Interviewer: The target is a TetR/AcrR family transcriptional regulator from Phenylobacterium sp., with this sequence: MPRVLSDADVAGFRARLCHAAEQLFAEQGIEAVTMRQLAVALGVSPMTPYRYFRDKDEIIDAVRTSAYNRFADALEAAFDSRSDPVERSIAVGEAYLDFAVSHSRAYALMFDVIDLKSPPSEGLLAAGDRAKKCQFRHVQGLIDAGVITGDVSDYGNIFWAIVYGFAGLLLLGQMTPDEARRLHRLACLGTIAAAAP

The starting minibinder is: MSSLSSLSSSEARKEFRRLYKKALKKAKASKDSKTKRSVLQFLSAALARVNDTDDSEEGARVIALLVYALKFLLYQFDWDEYRER

Co-folded model of the target and the binder:
Amino acid sequence: MPRVLSDADVAGFRARLCHAAEQLFAEQGIEAVTMRQLAVALGVSPMTPYRYFRDKDEIIDAVRTSAYNRFADALEAAFDSRSDPVERSIAVGEAYLDFAVSHSRAYALMFDVIDLKSPPSEGLLAAGDRAKKCQFRHVQGLIDAGVITGDVSDYGNIFWAIVYGFAGLLLLGQMTPDEARRLHRLACLGTIAAAAP
Amino acid sequence: MSSLSSLSSSEARKEFRRLYKKALKKAKASKDSKTKRSVLQFLSAALARVNDTDDSEEGARVIALLVYALKFLLYQFDWDEYRER
């Protein structure tokens, strides 16, 4: 049945499919999820997803792109909620931990190592770059304000490793959210003190 | 919860071996001798820990944490390749 679909209708279905895919990927693992399962989840024919996506690799790419952009949005909001460089660093780290817990499906997809046949899309590369820039932004702020001295790449990776580590401990049930917030704050302040001029 | 918290011992070991192989290949291809040595030492220690870890629920969490660490390492390699373009 030939119908002219608006750009909004196409975007709406792609978004619904990506949302369903994100859930199924989390429940079954990416490798176990099929295009047919996605069609069933949406109540559509087995061929309908193929009208919107070439294959499963394109769906994975789109879901990861969305996850990176949602992560970046959360970090940007936290950064913008404070004016003091140290408080910005703490707020960004807290937003990171909150995202890892509250959006654990999306968070896992950001770091999953996936064997795709297709190269990453321009959209995925841009979203990944944006997410990394959002994670390094607060460190550049500390350097610009003279709160710490050093290389932004070195300290960007140090702060990232710290919050990545606490997120892992939290997600594996080794630490409560309150403990992770408190200890992450202590680790960040200790790093800042050690890096002070 | 995340997929890391739901991994059985068997699933965690399979994922560890997959990521270990990828990380080992990237480390051996690295032109920075200090980075190569440090990463190879970490990989050797991680593999030894996995082989010394039993199939308990706690053991599965240890292996899952190592999987999580390997994901970060591989993400860093991908970023380095991106910057070299």

Designer: All structures and outcomes here are computed predictions, plausible but never measured.

Interviewer: Is the binder with S2->F, L74->V and R85->F expected to keep, gain or lose binding?

Designer: Likely to lose it, so the start remains the reference, our best design so far. The variant has no reliable pose. Binder L74 rests on target V113 in the reference, and the shorter valine may not reach it.

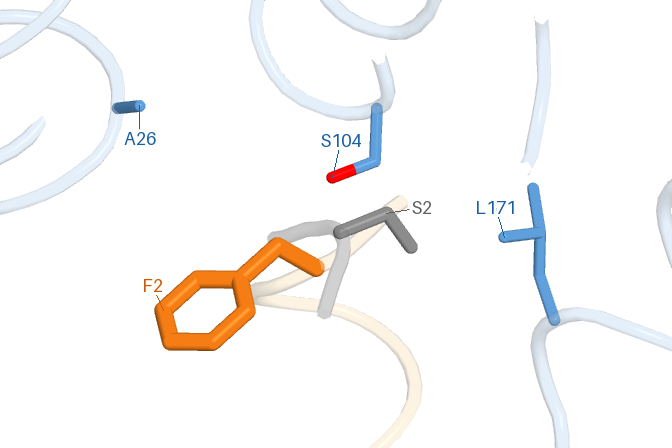
S2->F is shown with target S104 and L171, with the old side chain gray, the new one orange and target residues blue. Here and below, any dashes link polar atoms that lie close in one sampled model; the text counts only contacts that most of the models share.

Interviewer: Consider L4->A, R61->T and Q76->E. Does this step raise, lower or preserve predicted binding?

Designer: It lowers it sharply, leaving the placement uncertain. Alanine may give up binder L4's hydrophobic contact with target L172, though the other replacements, at positions that only graze the target, could contribute.

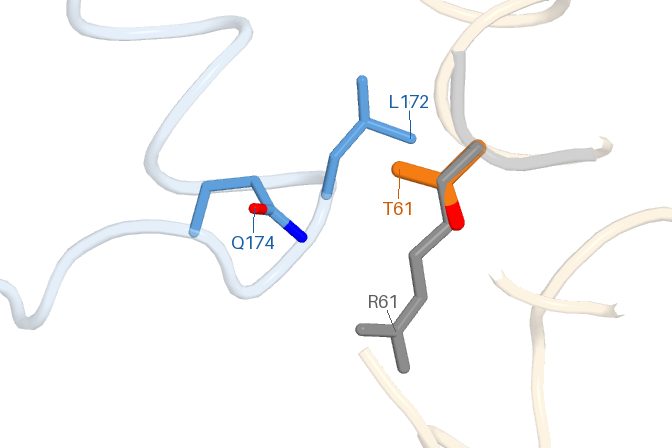
R61->T, laid onto the earlier pose, is shown with target L172 and Q174.

Interviewer: Is the variant with L4->E, F72->V and Q76->L predicted to bind worse than the reference?

Designer: Yes, far worse, with no convincing pose. Binder F72 lies against target W160, A161 and Y164, a patch valine probably cannot cover. Glutamate also puts a charge where binder L4 meets the greasy target L172.

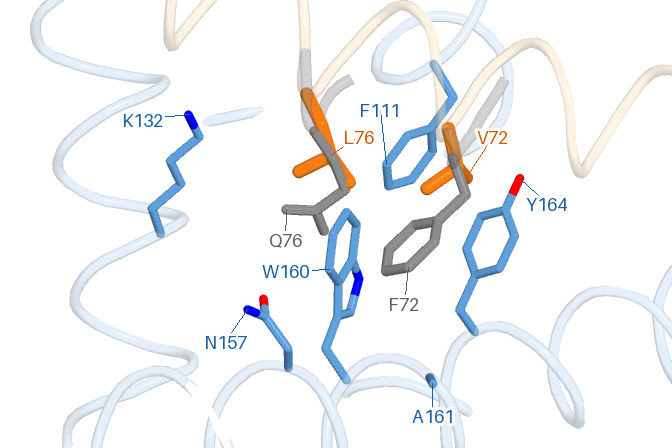
F72->V and Q76->L are shown with target N157, W160, A161 and Y164.

Interviewer: Are R18->E, Y75->R and R83->N neutral for binding?

Designer: No, they look detrimental in the prediction, and no clear pose emerges. Binder R18 forms a salt bridge with target D115, which glutamate would likely repel. Binder Y75 sits among target Y68, F111 and W160, aromatic surroundings that may not suit a charge.

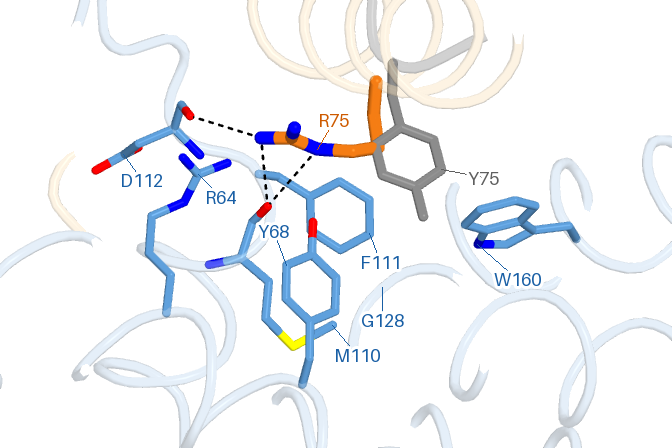
Y75->R is shown with target Y68, F111 and W160.

Interviewer: Do E58->Q, R61->K and D78->A make this a weaker binder?

Designer: No, a much stronger one is predicted, and it becomes the reference. Binder A78 packs against target I114, where aspartate made no lasting contact. Binder Q58 now brushes target Q174, while K61 stays peripheral. The pose shifts: binder K22 and L74 engage target I114, binder Y75 hydrogen-bonds to target Y68, and the first helix loses contacts with target V113. Removing a charge beside a hydrophobic patch may help, but no replacement is tested alone.

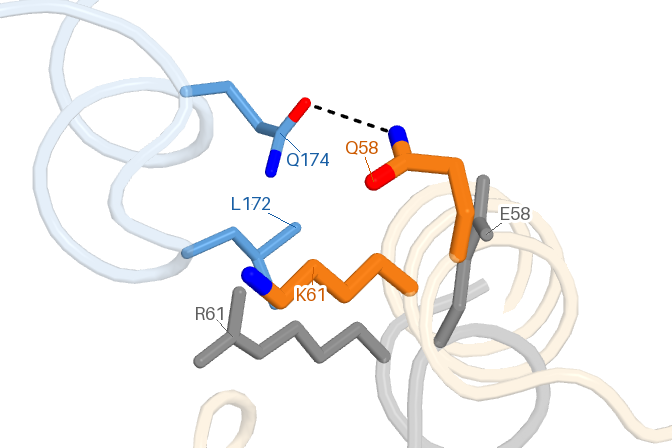
R61->K and E58->Q are shown with target L172 and Q174.

Interviewer: Would L4->F, L66->Y and Y75->I make the binder better?

Designer: Probably not; it looks far worse. Binder F4 stays on target L172, and binder Y66 makes no stable contact. Binder I75 picks up target I114 but loses W160 and the hydrogen bond to target Y68. Binder K22 also loses its bond to the target backbone. Which change matters is unclear.

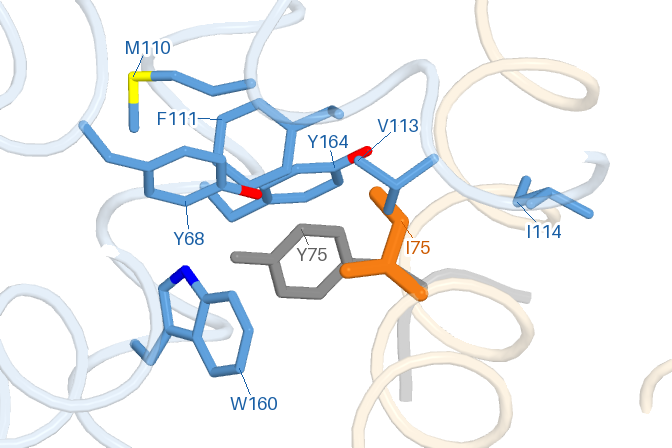
Y75->I is shown with target Y68, F111, I114 and W160.

Interviewer: Should I expect L19->M, F72->L and Y75->R to keep, gain or lose binding?

Designer: Expect a large loss, with no dependable pose. Both binder rings that lie against target W160 disappear, and position 75 again takes a charge, which plausibly disrupts the aromatic packing.

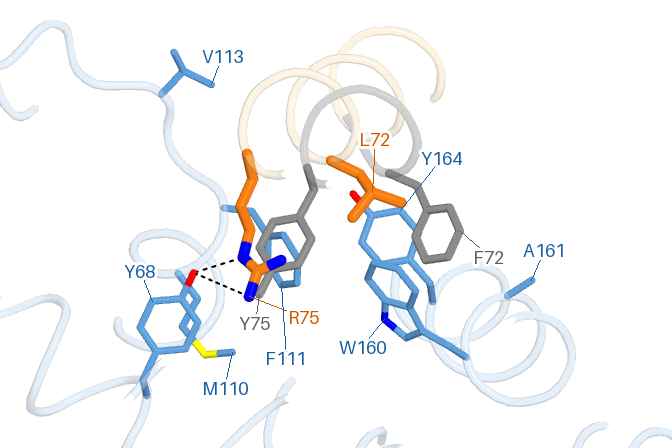
Y75->R and F72->L are shown with target F111, W160 and Y164.

Interviewer: Consider S3->P, L4->F and Y75->I. Do they raise, lower or preserve modelled binding?

Designer: They raise it, and all are carried forward. Binder P3 settles on target S104 and A108, while position 4 leaves target L172 for Y107, A108, F111 and L171. Binder I75 and K71 both meet target F111 and I114. The same F4 and I75 fared badly alongside L66->Y, so the difference lies in adding proline, keeping L66, or both. Proline's rigidity may steer the loop so that the ring reaches its new site.

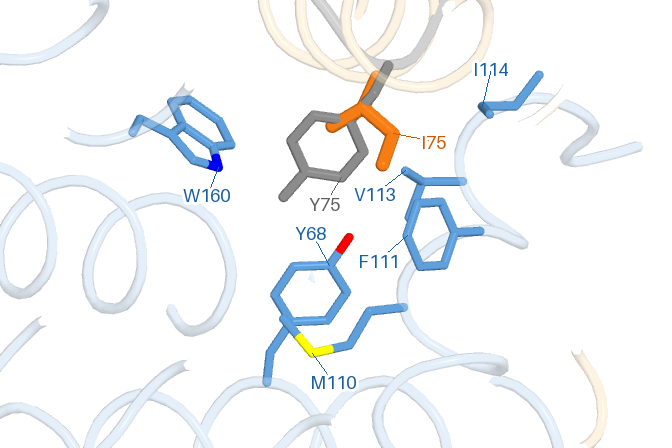
Y75->I is shown with target F111, V113 and I114.

Interviewer: Is the variant with F4->G, R18->A and A64->T worse at binding than the reference?

Designer: Yes, it is predicted to be far worse. Glycine has no side chain to fill binder F4's site, and alanine cannot keep the salt bridge to target D115. The pose moves, binder P3 loses its packing, and position 64 trades target L172 for L169.

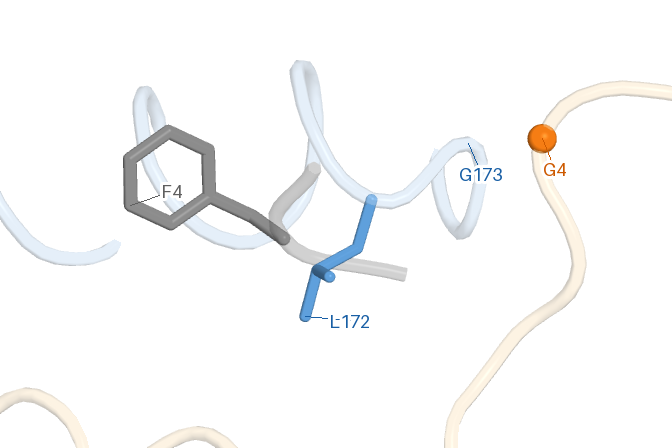
F4->G, with the old binder laid onto the new pose, is shown with target L172 and G173.

Interviewer: Is a step with F4->E, L65->W and I75->W neutral for binding?

Designer: No, it is computed to be very detrimental. Both tryptophans find contacts in a shifted pose, W65 around target G168 and W75 against target F111 and W160. But binder P3 and E4 lose hold of the target, and binder R18 loses its salt bridge. The added bulk apparently does not compensate.

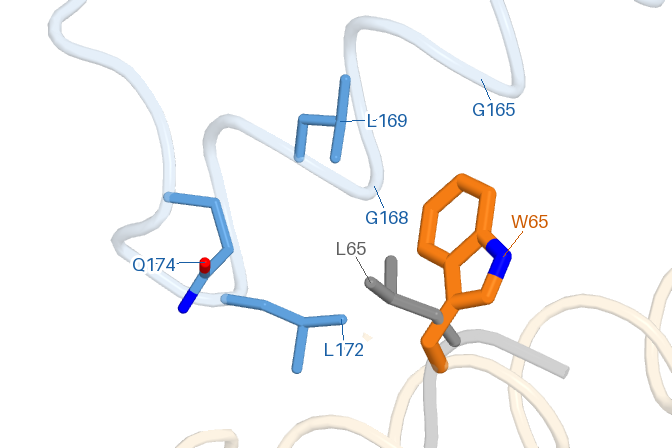
L65->W is shown with target G165, G168, L169 and L172.

Interviewer: Do S2->N, R37->E and L73->I weaken the binder?

Designer: No, they strengthen its predicted binding, giving a new reference. Binder S2 only skims target L171, whereas N2 packs against it and hydrogen-bonds to its backbone, which may secure the loop. Binder positions 37 and 73 make no persistent target contact before or after, though indirect effects are possible.

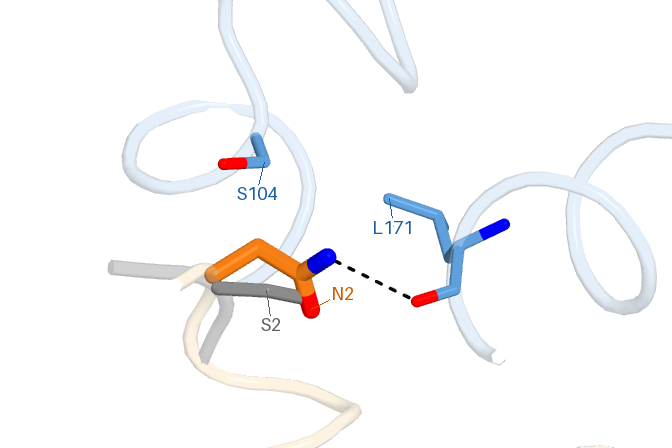
S2->N is shown with target S104 and L171.

Interviewer: Would R18->K, Y68->F and R85->I improve the binder?

Designer: Probably not; it looks much worse. Binder F68 still lies on target Y164 and G168, but without the hydroxyl it loses hydrogen bonds to target Y107 and the backbone of Y164 and G168. Binder K18 keeps the charge yet misses target D115, and position 85 loses a glancing contact. Even conservative replacements can remove precise polar interactions.

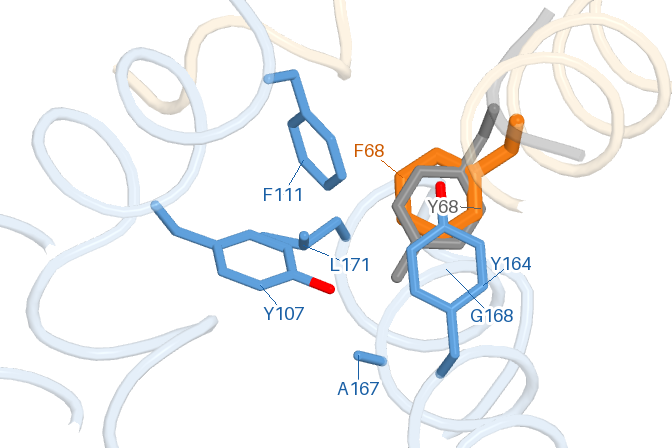
Binder Y68->F is shown with target Y107, F111, Y164 and G168.

Interviewer: Is a variant with L65->T, L74->R and R83->D expected to keep, gain or lose binding?

Designer: Likely to lose a great deal, and it cannot be placed reliably. Binder L65 and L74 cover target L172 and I114, respectively, so polar replacements probably fit poorly. Any relief from removing binder R83's positive charge near target K132 seems insufficient.

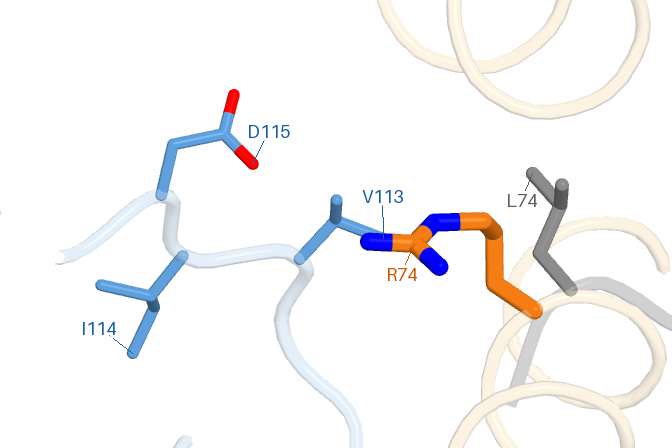
L74->R is shown with target V113, I114 and D115.

Interviewer: Take K61->S, K71->E and F72->A. Does predicted binding rise, fall or hold?

Designer: It falls. Binder E71 keeps the packing on target F111 and I114, and binder S61 remains marginal. Binder A72 still touches target W160 and Y164 but loses A161, while binder P3 and Y68 shed some packing. The missing ring is a plausible cause, though the charge reversal may matter too.

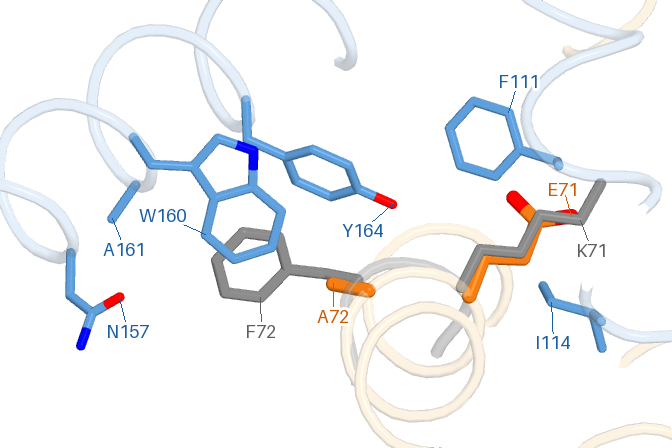
F72->A and K71->E are shown with target F111, I114, W160 and Y164.

Interviewer: Does the variant with S5->W, F72->Y and Y82->V bind worse than the reference?

Designer: Yes, far worse, by prediction. Binder W5 gains packing around target A108 and L171, but the pose changes and binder N2 and P3 lose contacts. Binder Y72 no longer meets target A161, perhaps for lack of room for its hydroxyl. Position 82 exchanges target V113, L116 and P120 for L125.

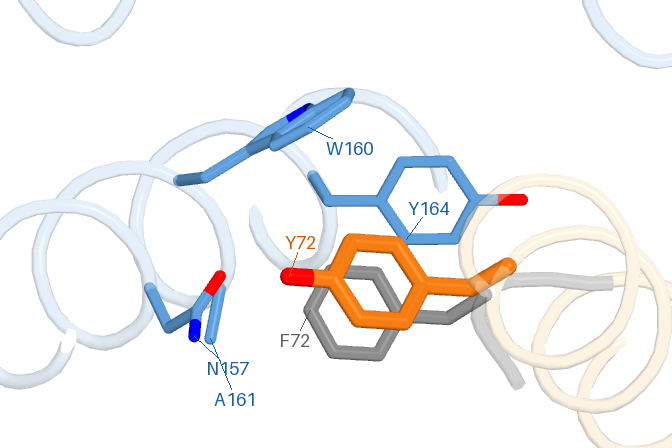
F72->Y is shown with target N157, W160, A161 and Y164.

Interviewer: Are F4->S, R18->H and A64->H neutral replacements?

Designer: No, modelled binding suffers badly. Binder H18 hydrogen-bonds to target D115 in place of the salt bridge, and binder H64 stays on target L172. Binder S4, however, loses the ring's packing, and neighbouring N2 and P3 lose contacts too, suggesting that F4 anchors the loop.

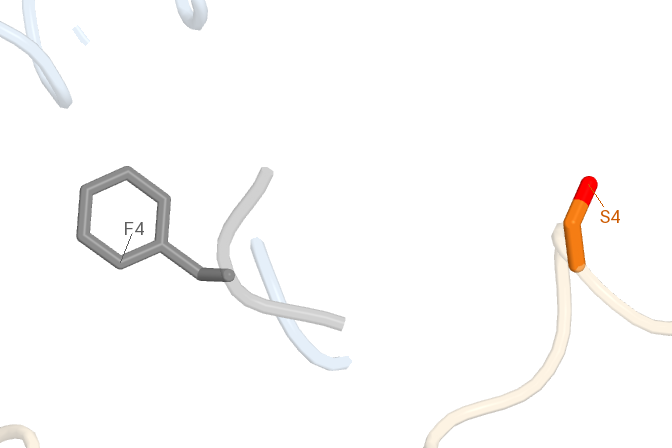
F4->S is shown with the old binder laid onto the new pose and no target residue near enough to draw.

Interviewer: Do F4->K, S5->H and K61->A make a weaker binder?

Designer: Yes, it is predicted to be weaker. Neither binder K4 nor H5 holds the target, and binder A61 only grazes target Q174. Again binder N2 leaves target L171 and binder P3 leaves target S104, consistent with a loop that needs a hydrophobic anchor.

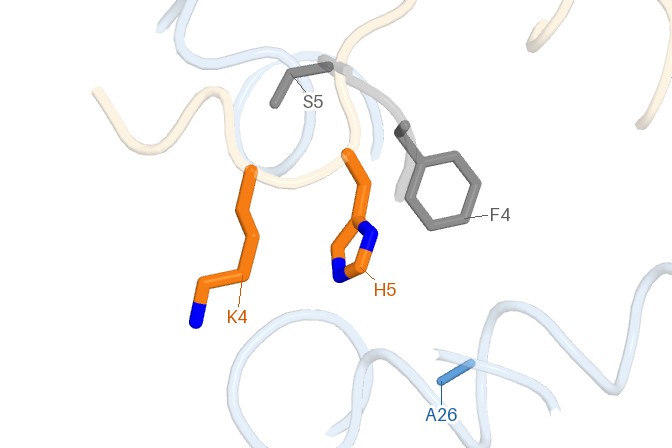
F4->K and S5->H, with the old binder laid onto the new pose, are shown with target A26.

Interviewer: Would A64->I, A78->I and Y82->L make the binder better?

Designer: Probably not; it looks far worse. Binder I64 stays against target L172, but binder I78 makes less contact with target V113 than alanine does, perhaps because it fits awkwardly. Binder L82 retains target P120 while losing packing on V113 and L116 and the hydrogen bond to V113's backbone.

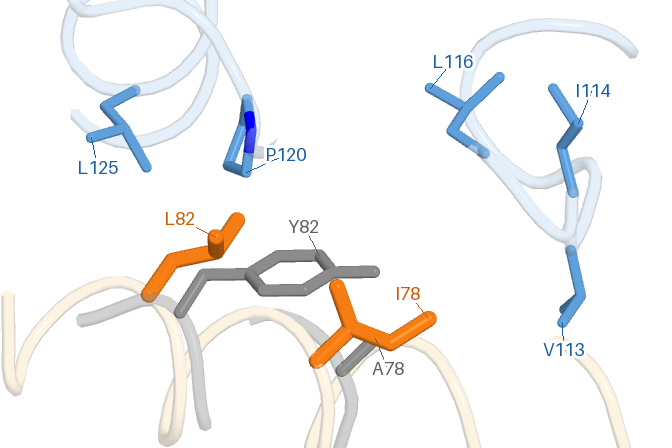
Y82->L and A78->I are shown with target V113, L116 and P120.

Interviewer: Which design comes out best overall?

Designer: The one carrying S2->N, S3->P, L4->F, R37->E, E58->Q, R61->K, L73->I, Y75->I and D78->A. It is predicted to bind far better than the start, with a confidently modelled interface: MNPFSSLSSSEARKEFRRLYKKALKKAKASKDSKTKESVLQFLSAALARVNDTDDSEQGAKVIALLVYALKFILIQFAWDEYRER

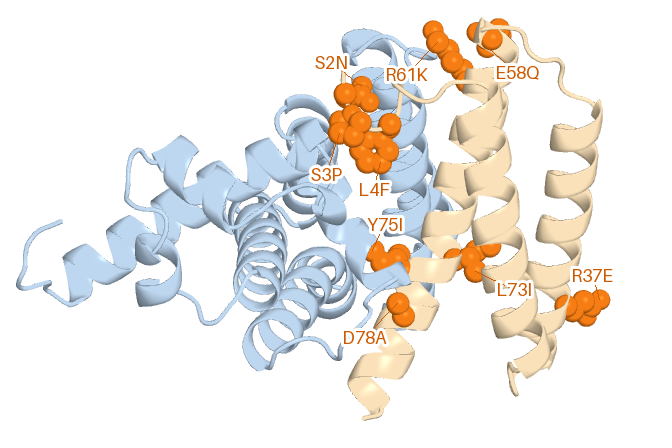
The final complex shows the target in pale blue, the binder in pale orange and side chains that differ from the start as orange spheres.

Interviewer: What does this target want from a binder?

Designer: The predictions favor a largely hydrophobic third helix, although grouped replacements make each preference an inference. Binder position 68 suits tyrosine, for packing and hydrogen bonds around target Y107, Y164 and G168. Position 72 suits phenylalanine against target W160, A161 and Y164. Around target V113 and I114, the favored binder residues are L74, I75, a small A78 and Y82, with W79 reaching toward target L124 and L125. Binder A64 and L65 cover target L172.

In the binder's opening loop, the predictions favor F4 against target Y107, A108, F111 and L171, supported by P3 and a hydrogen-bonding N2. On the first helix, positively charged R18 and K22 pair with target D115.

They argue against small or charged residues at binder position 4, arginine at 74 or 75, and replacing R18, Y68, F72 or Y82. Extra bulk looks unhelpful when its new contacts come at the cost of those holding the loop.